User: How can a binder cover exposed hydrophobic side chains when charges of both signs lie around them? That is the problem at this site on the molybdopterin synthase sulfur carrier subunit from Verrucomicrobiota.

The target: MNSEERTVRLLLFAQARELLGFREHWVSVRAEETPREILERIAPGFFEKIPGARVSLDLEYCSWDAPVGDADEMAVLPPVSGG

The starting design, a 94-residue minibinder: SEAVRQAERLAEKVARQLPKVGGLAELDALLEAVAERILDFDPEAARVGVRSFLRQIDGLGGEFSEEQRESMKRRFLRAYSEVKAEKELARLLQ

The predicted pose of the binder on its target:
């Protein structure tokens, strides 16, 4: 019942890097998974601690809820300063 | 070569994302990610990638002032140097 798995390089910066303790990690994902789902299982509670973080797939900004598809890299970018 | 063309396409793609950046910390993170990808190429293609990215930044005159473009280029070159050093150290320690 498993979907085909693939590997994505997860890059973290700034507060995310400090919170999780690494700058890069290789993660098994399914193409239908979203960046939100991937990050929530790797780092439960992430969005409560760093609200407003943004994401890119292969260096293109995307929705947290778009499928990861065939991307090779997922980057979690620090939030825009609110004010 | 194909690697050179890929490095040029990467530079163009990422430059188009720069106007979407909302803050300085985000800019530095994106520039570090670009440096990581450029340094995955062989040295010749990586040099083309760097030059192409700097050129693409200069092409953003409609979006950014000259001062902003120069700042982005300096920040990129700093990030590139730092990532390159980290990768070299990691290689030597393995």
């Amino acid at each position: 019942m498993n979907s085909e798995e693939r590997t994505v390089r997860l890059l973290l910066f700034a507060q995310a890097r400090e919170l999780l303790g690494f700058r890069e990690h290789w993660v098994s994902v399914r193409a239908e998974e979203t960046p939100r789902e991937i990050l929530e299982r790797i780092a439960p509670g992430f969005f409560e601690k760093i609200p407003g973080a943004r994401v890119s797939l292969d260096l293109e900004y995307c929705s947290w809820d778009a499928p990861v598809g065939d991307a090779d890299e997922m980057a979690v970018l620090p939030p825009v300063s609110g004010g | 070569s194909e690697a050179v063309r890929q490095a040029e396409r990467l530079a163009e793609k990422v430059a188009r994302q720069l106007p979407k950046v909302g803050g300085l910390a985000e800019l530095d993170a994106l520039l570090e990610a670009v440096a990581e990808r450029i340094l995955d190429f062989d040295p010749e293609a990586a040099r083309v990638g760097v030059r192409s990215f700097l050129r693409q930044i200069d092409g953003l005159g409609g979006e950014f002032s000259e001062e902003q473009r120069e700042s982005m280029k300096r920040r990129f070159l700093r990030a590139y140097s730092e990532v390159k050093a980290e990768k070299e150290l990691a290689r030597l320690l393995q």

Model: It has to match shape and charge together. The target offers Phe13, Leu59, Tyr61 and Pro78 for packing, among acidic residues such as Asp58 and Glu60 and basic ones such as Arg9, Arg17 and Arg54. The binder meets them mainly with helices 1 and 2. All structures and binding effects here are inferred by computation, not measured.

User: Call the best design so far the incumbent. Does the binder mutation G22V compromise predicted binding relative to the starting design?

Model: No, it roughly matches it. Gly22, in a binder loop, only grazes the target's Arg54 and Val80. Valine settles against Val80, while the binder's Glu36 gains contact with target Leu11 and its Glu26 stops packing against target Tyr61. These changes may offset each other. The starting design remains the incumbent.

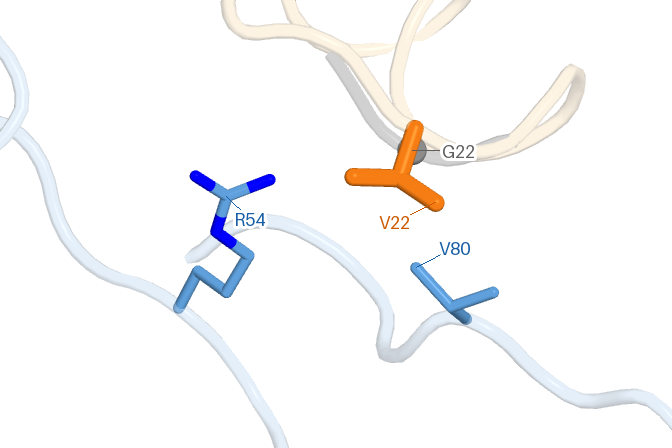
G22V beside target Arg54 and Val80, with the old side chain in gray, the new one in orange and target residues in blue. Only one of the repeated predictions is pictured each time, with dashes for its possible hydrogen bonds; some don't hold up in repeat predictions, and the text doesn't count them.

User: Is the E32Y mutant predicted to bind worse than the incumbent?

Model: Yes, worse. Glu32, on binder helix 2, lies against the target's Phe13 and forms a salt bridge with its Arg17. The mutant cannot be placed reliably on the target, so its contacts are unknown. Losing the charge pair is a plausible cause.

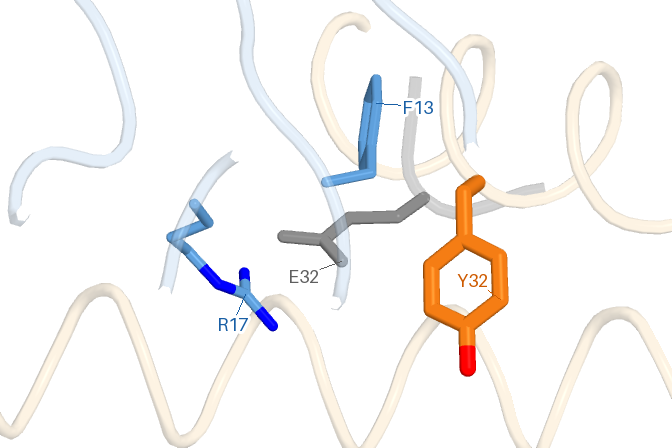
E32Y with target Phe13 and Arg17.

User: Suppose I claim that K13W improves modelled binding. Do you agree?

Model: I disagree; it is predicted to bind far worse. Lys13, on binder helix 1, donates a hydrogen bond to the backbone of target Asp58 and rests against Glu60. No dependable arrangement emerges for the mutant, but a rigid, neutral indole probably replaces a flexible amine poorly beside these acidic residues.

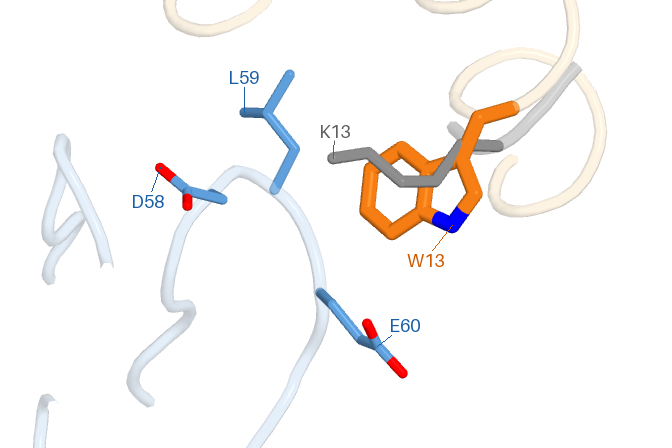
K13W with target Asp58, Leu59 and Glu60.

User: Which word fits the predicted binding of E26D, stronger or weaker?

Model: Weaker, by a wide margin. Glu26, on binder helix 2, packs against the target's Arg54 and Tyr61, forming a salt bridge with the first and a hydrogen bond with the second. Aspartate keeps the charge but is one methylene shorter, so reach may be the problem. That is tentative, because the mutant's placement is uncertain.

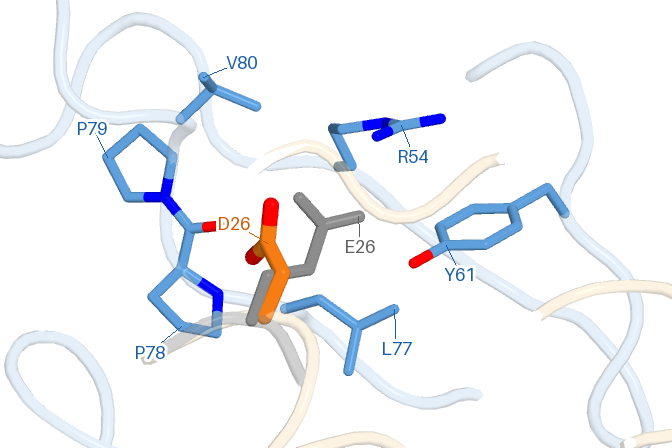
E26D, overlaid on the incumbent's pose, with target residues including Arg54, Tyr61 and Pro78.

User: Does D40E compromise computed binding?

Model: No, it comes out about level. At this position on binder helix 2, both aspartate and glutamate form a salt bridge with target Arg9. This pairing seems to tolerate either length, and the incumbent keeps Asp40.

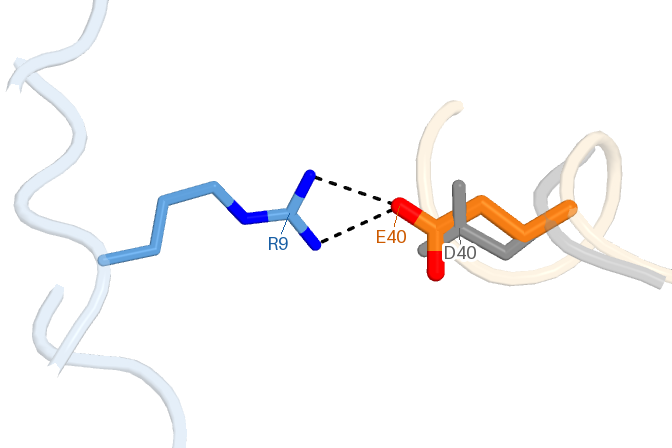
D40E with target Arg9.

User: Is the L30Y mutant expected to be a worse binder than the incumbent?

Model: No, it is predicted to be far better. Leu30, on binder helix 2, scarcely reaches the target's Leu59, Tyr61 and Leu77. Tyrosine packs against all of them and hydrogen-bonds to the Leu59 backbone. The ring probably fills an underused hydrophobic space while the hydroxyl finds a polar partner. Elsewhere, binder Lys13 gains a salt bridge with target Glu60, and binder Arg37 loses both its bridge to target Glu73 and its closeness to the like charge of Arg9. This mutant becomes the incumbent.

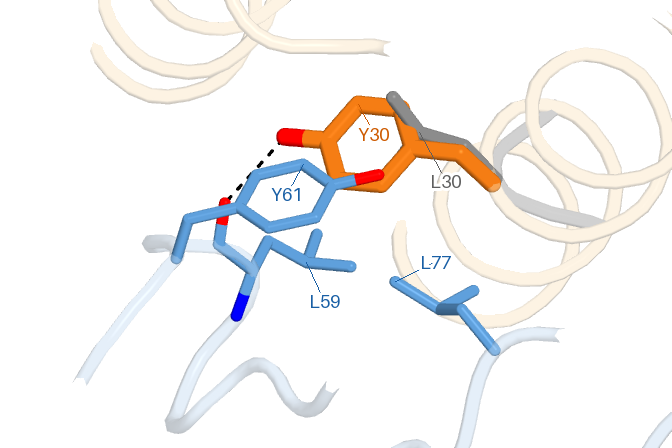
L30Y with target Leu59, Tyr61 and Leu77.

User: Claim: adding K20R gives a better predicted binder. Agree or disagree?

Model: Disagree; it is about equal. Lys20, on binder helix 1, leans on target Tyr61 and uses its own backbone to hydrogen-bond with target Arg54. Arginine does the same and adds no contact, so Lys20 stays.

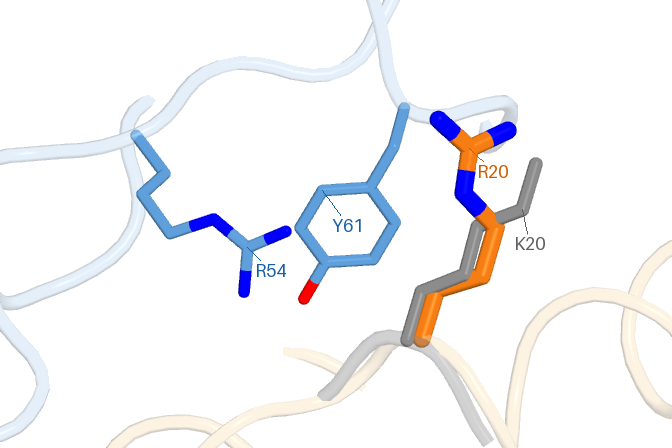
K20R with target Arg54 and Tyr61.

User: Is modelled binding stronger or weaker with G22Q?

Model: Neither; it is much the same. Glutamine in the binder loop rests against target Arg54, which glycine hardly reaches. Binder Glu26 picks up target Leu77, and binder Arg37 regains its bridge to target Glu73 along with its proximity to Arg9. As with valine, extra contact from this loop position brings no clear benefit, so Gly22 stays.

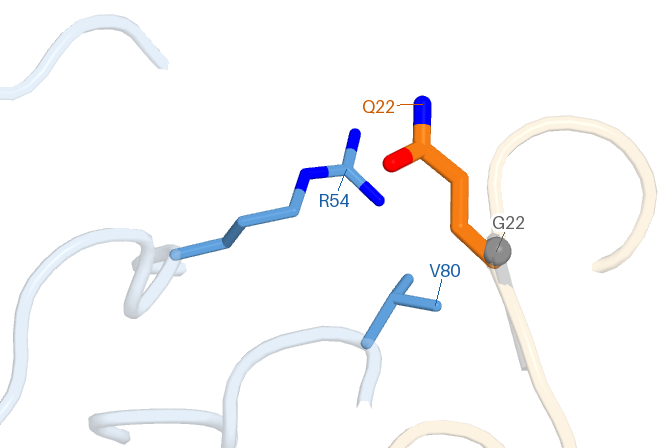
G22Q with target Arg54 and Val80.

User: Does E36R compromise predicted binding relative to the incumbent?

Model: No, it is an improvement. Glu36, on binder helix 2, forms a salt bridge with target Arg23 but sits near the negative charge of target Glu24. Arginine gives up that bridge and packs against target Leu11, while binder Ala33 loses contact with target Phe13. The new packing and the relief of acid-acid repulsion may outweigh the cost of lying near the target's Arg17 and Arg23, though the contacts alone do not settle that balance. The incumbent now carries L30Y and E36R.

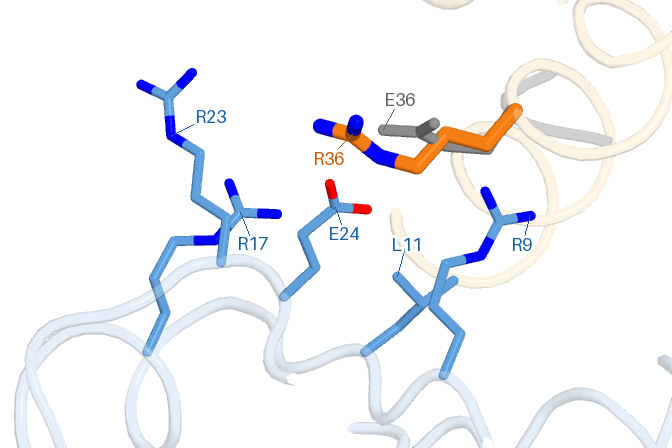
E36R with target Arg9, Leu11, Arg17, Arg23 and Glu24.

User: Is the K20Q mutant computed to bind worse than that design?

Model: No, they are comparable. Glutamine on binder helix 1 preserves the packing against target Tyr61 and the backbone hydrogen bond to target Arg54. Neither contact needs a positive charge, which may be why lysine, arginine and glutamine all serve. The incumbent is unchanged.

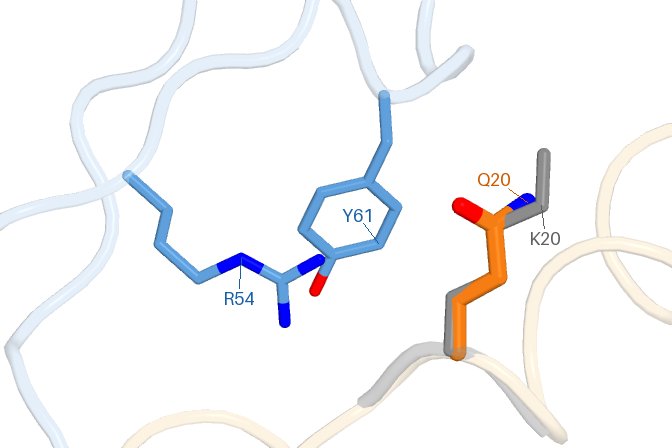
K20Q with target Arg54 and Tyr61.

User: Would you agree or disagree that A29K improves predicted binding?

Model: Disagree; it comes out far worse. Ala29, on binder helix 2, sits against the target's Phe13 and Pro78. Lysine still touches both, but binder Lys13 loses its salt bridge with target Glu60, and binder Val34 loses the contact it has with target Leu59 in the incumbent. A long, charged side chain in this nonpolar spot probably disturbs how the helices sit.

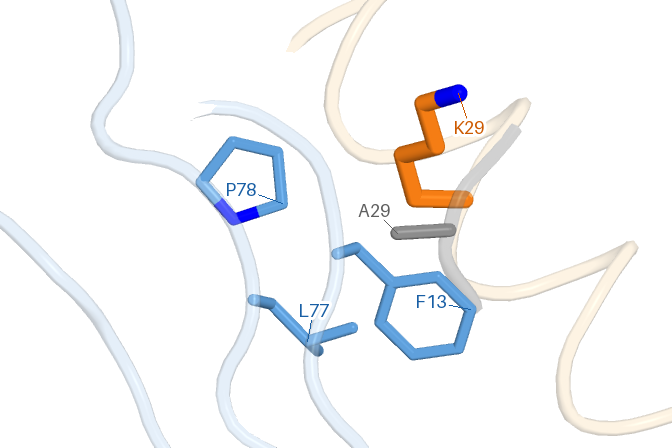
A29K with target Phe13, Leu77 and Pro78.

User: Pick a word for the expected binding of V14Y: stronger or weaker?

Model: Weaker, and greatly so. Val14, on binder helix 1, packs against target Leu59. Tyrosine keeps that contact, but the neighbouring binder Lys13 loses its hydrogen bond to the backbone of target Asp58. The ring may be too bulky to let this part of the helix lie close.

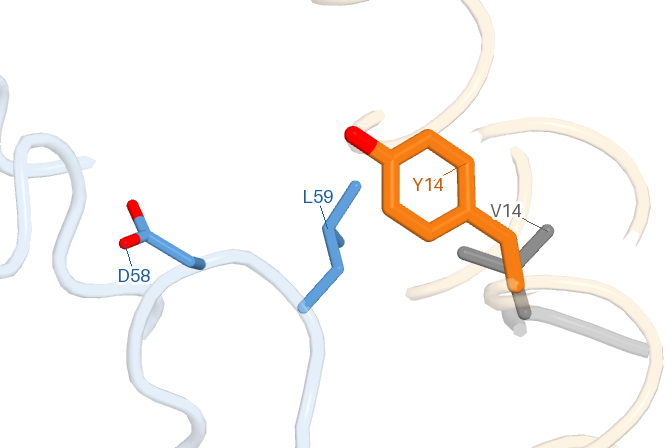
V14Y with target Asp58 and Leu59.

User: Does R36K compromise modelled binding?

Model: No, it matches the incumbent. Lysine on binder helix 2 retains the packing against target Leu11, forms a salt bridge with Glu24 and avoids the close approach to Arg17 and Arg23. The tidier charge pairing yields no clear gain, which suggests that what the two residues share, a long stem with a positive tip, matters more. Arg36 stays.

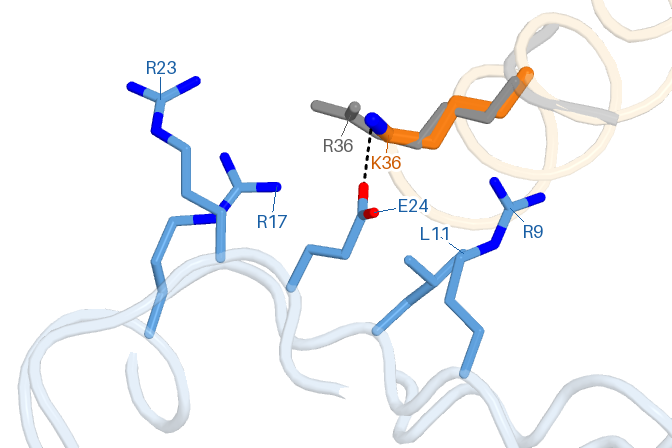
R36K with target Arg9, Leu11, Arg17, Arg23 and Glu24.

User: Is the Q17K mutant predicted to be worse at binding?

Model: Yes, far worse. Gln17, on binder helix 1, lies against target Glu60 and hydrogen-bonds to the Tyr61 backbone. Lysine trades these contacts for a salt bridge with Glu60, and binder Lys13 loses its bond to the target's Asp58 backbone. Binder Ala25 gains contact with target Pro78, and binder Arg37 pairs with target Asp58 while nearing Arg9. The new salt bridges apparently cannot replace hydrogen bonds to the target's main chain.

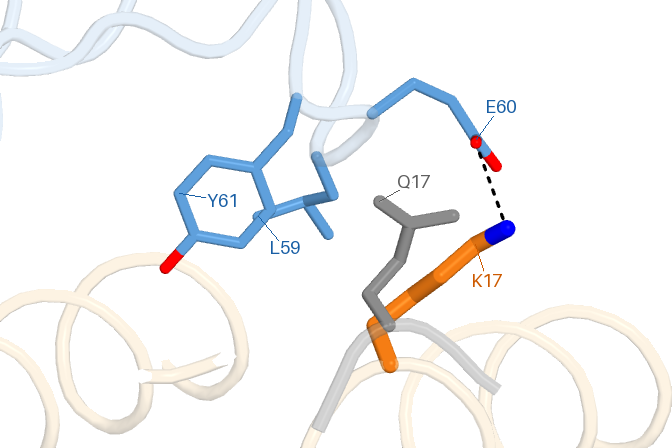
Q17K with target Leu59, Glu60 and Tyr61.

User: Take the claim that Y30H is a better computed binder than the incumbent. Does it hold?

Model: No; it is predicted to bind far worse. Tyr30, on binder helix 2, packs against target Leu59, Tyr61 and Leu77 and bonds to the Leu59 backbone. Histidine merely brushes Leu59 and Leu77, with no such bond. Binder Val34 also loses target Leu59, while binder Ala25 gains target Pro78 and binder Arg37 nears target Arg9. Like leucine, histidine seems too short for this space.

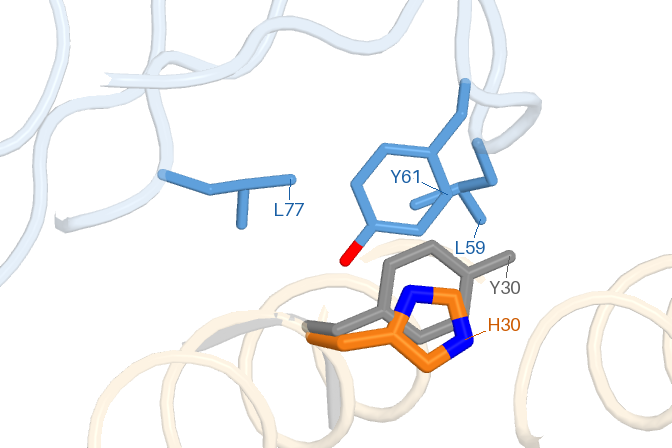
Y30H with target Leu59, Tyr61 and Leu77.

User: For E26S, is predicted binding stronger or weaker?

Model: Weaker. Serine on binder helix 2 hydrogen-bonds to the backbone of target Pro78 and Pro79, but gives up glutamate's contacts with Arg54 and Tyr61. Binder Lys20 also comes off Tyr61, although binder Ala33 and Arg36 gain packing against target Phe13 and Arg23, respectively. Together with E26D, this suggests that the position needs glutamate's reach, and that charge alone is not enough.

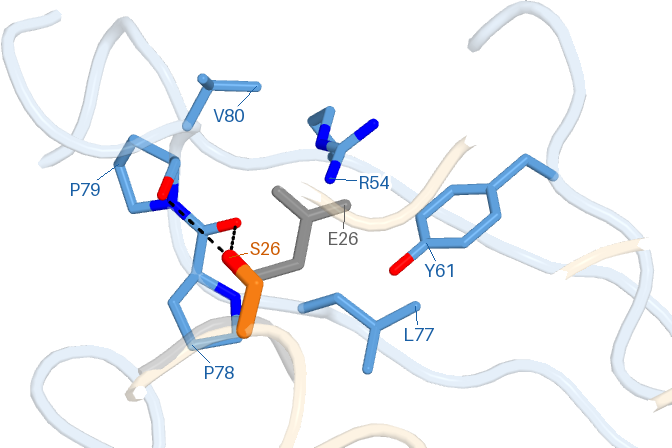
E26S with target residues including Arg54, Tyr61, Pro78 and Pro79.

User: Which design is best overall?

Model: The incumbent with L30Y and E36R, which has a confidently modelled interface and is predicted to bind far better than the start.

Its sequence: SEAVRQAERLAEKVARQLPKVGGLAELDAYLEAVARRILDFDPEAARVGVRSFLRQIDGLGGEFSEEQRESMKRRFLRAYSEVKAEKELARLLQ

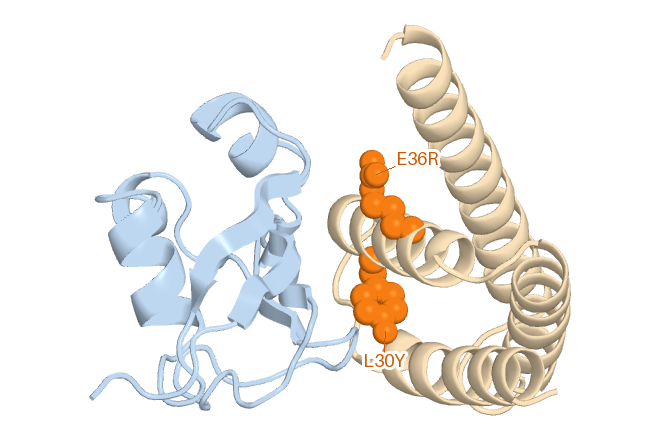
The whole final complex, with the target in pale blue, the binder in pale orange and the side chains from L30Y and E36R as orange spheres.

User: What does this target want from a binder?

Model: The predictions favor a binder with Tyr30 filling the space by target Leu59, Tyr61 and Leu77, and Glu26 reaching target Arg54 and Tyr61. On helix 1, they favor Lys13 and Gln17, which hydrogen-bond to the target's backbone. Compact nonpolar side chains suit binder positions 14 and 29, against target Leu59 and Phe13 respectively. Among the charges, they favor binder Glu32 beside target Arg17, and arginine or lysine at binder position 36 over target Leu11. Binder positions 20 and 22 tolerate the substitutions tried, and position 40 accepts either acid.

They disfavor bulky aromatics at binder positions 13, 14 and 32, lysine at 29, shorter side chains at 26 and 30, and trading the hydrogen bond from Gln17 to the target's backbone for a salt bridge.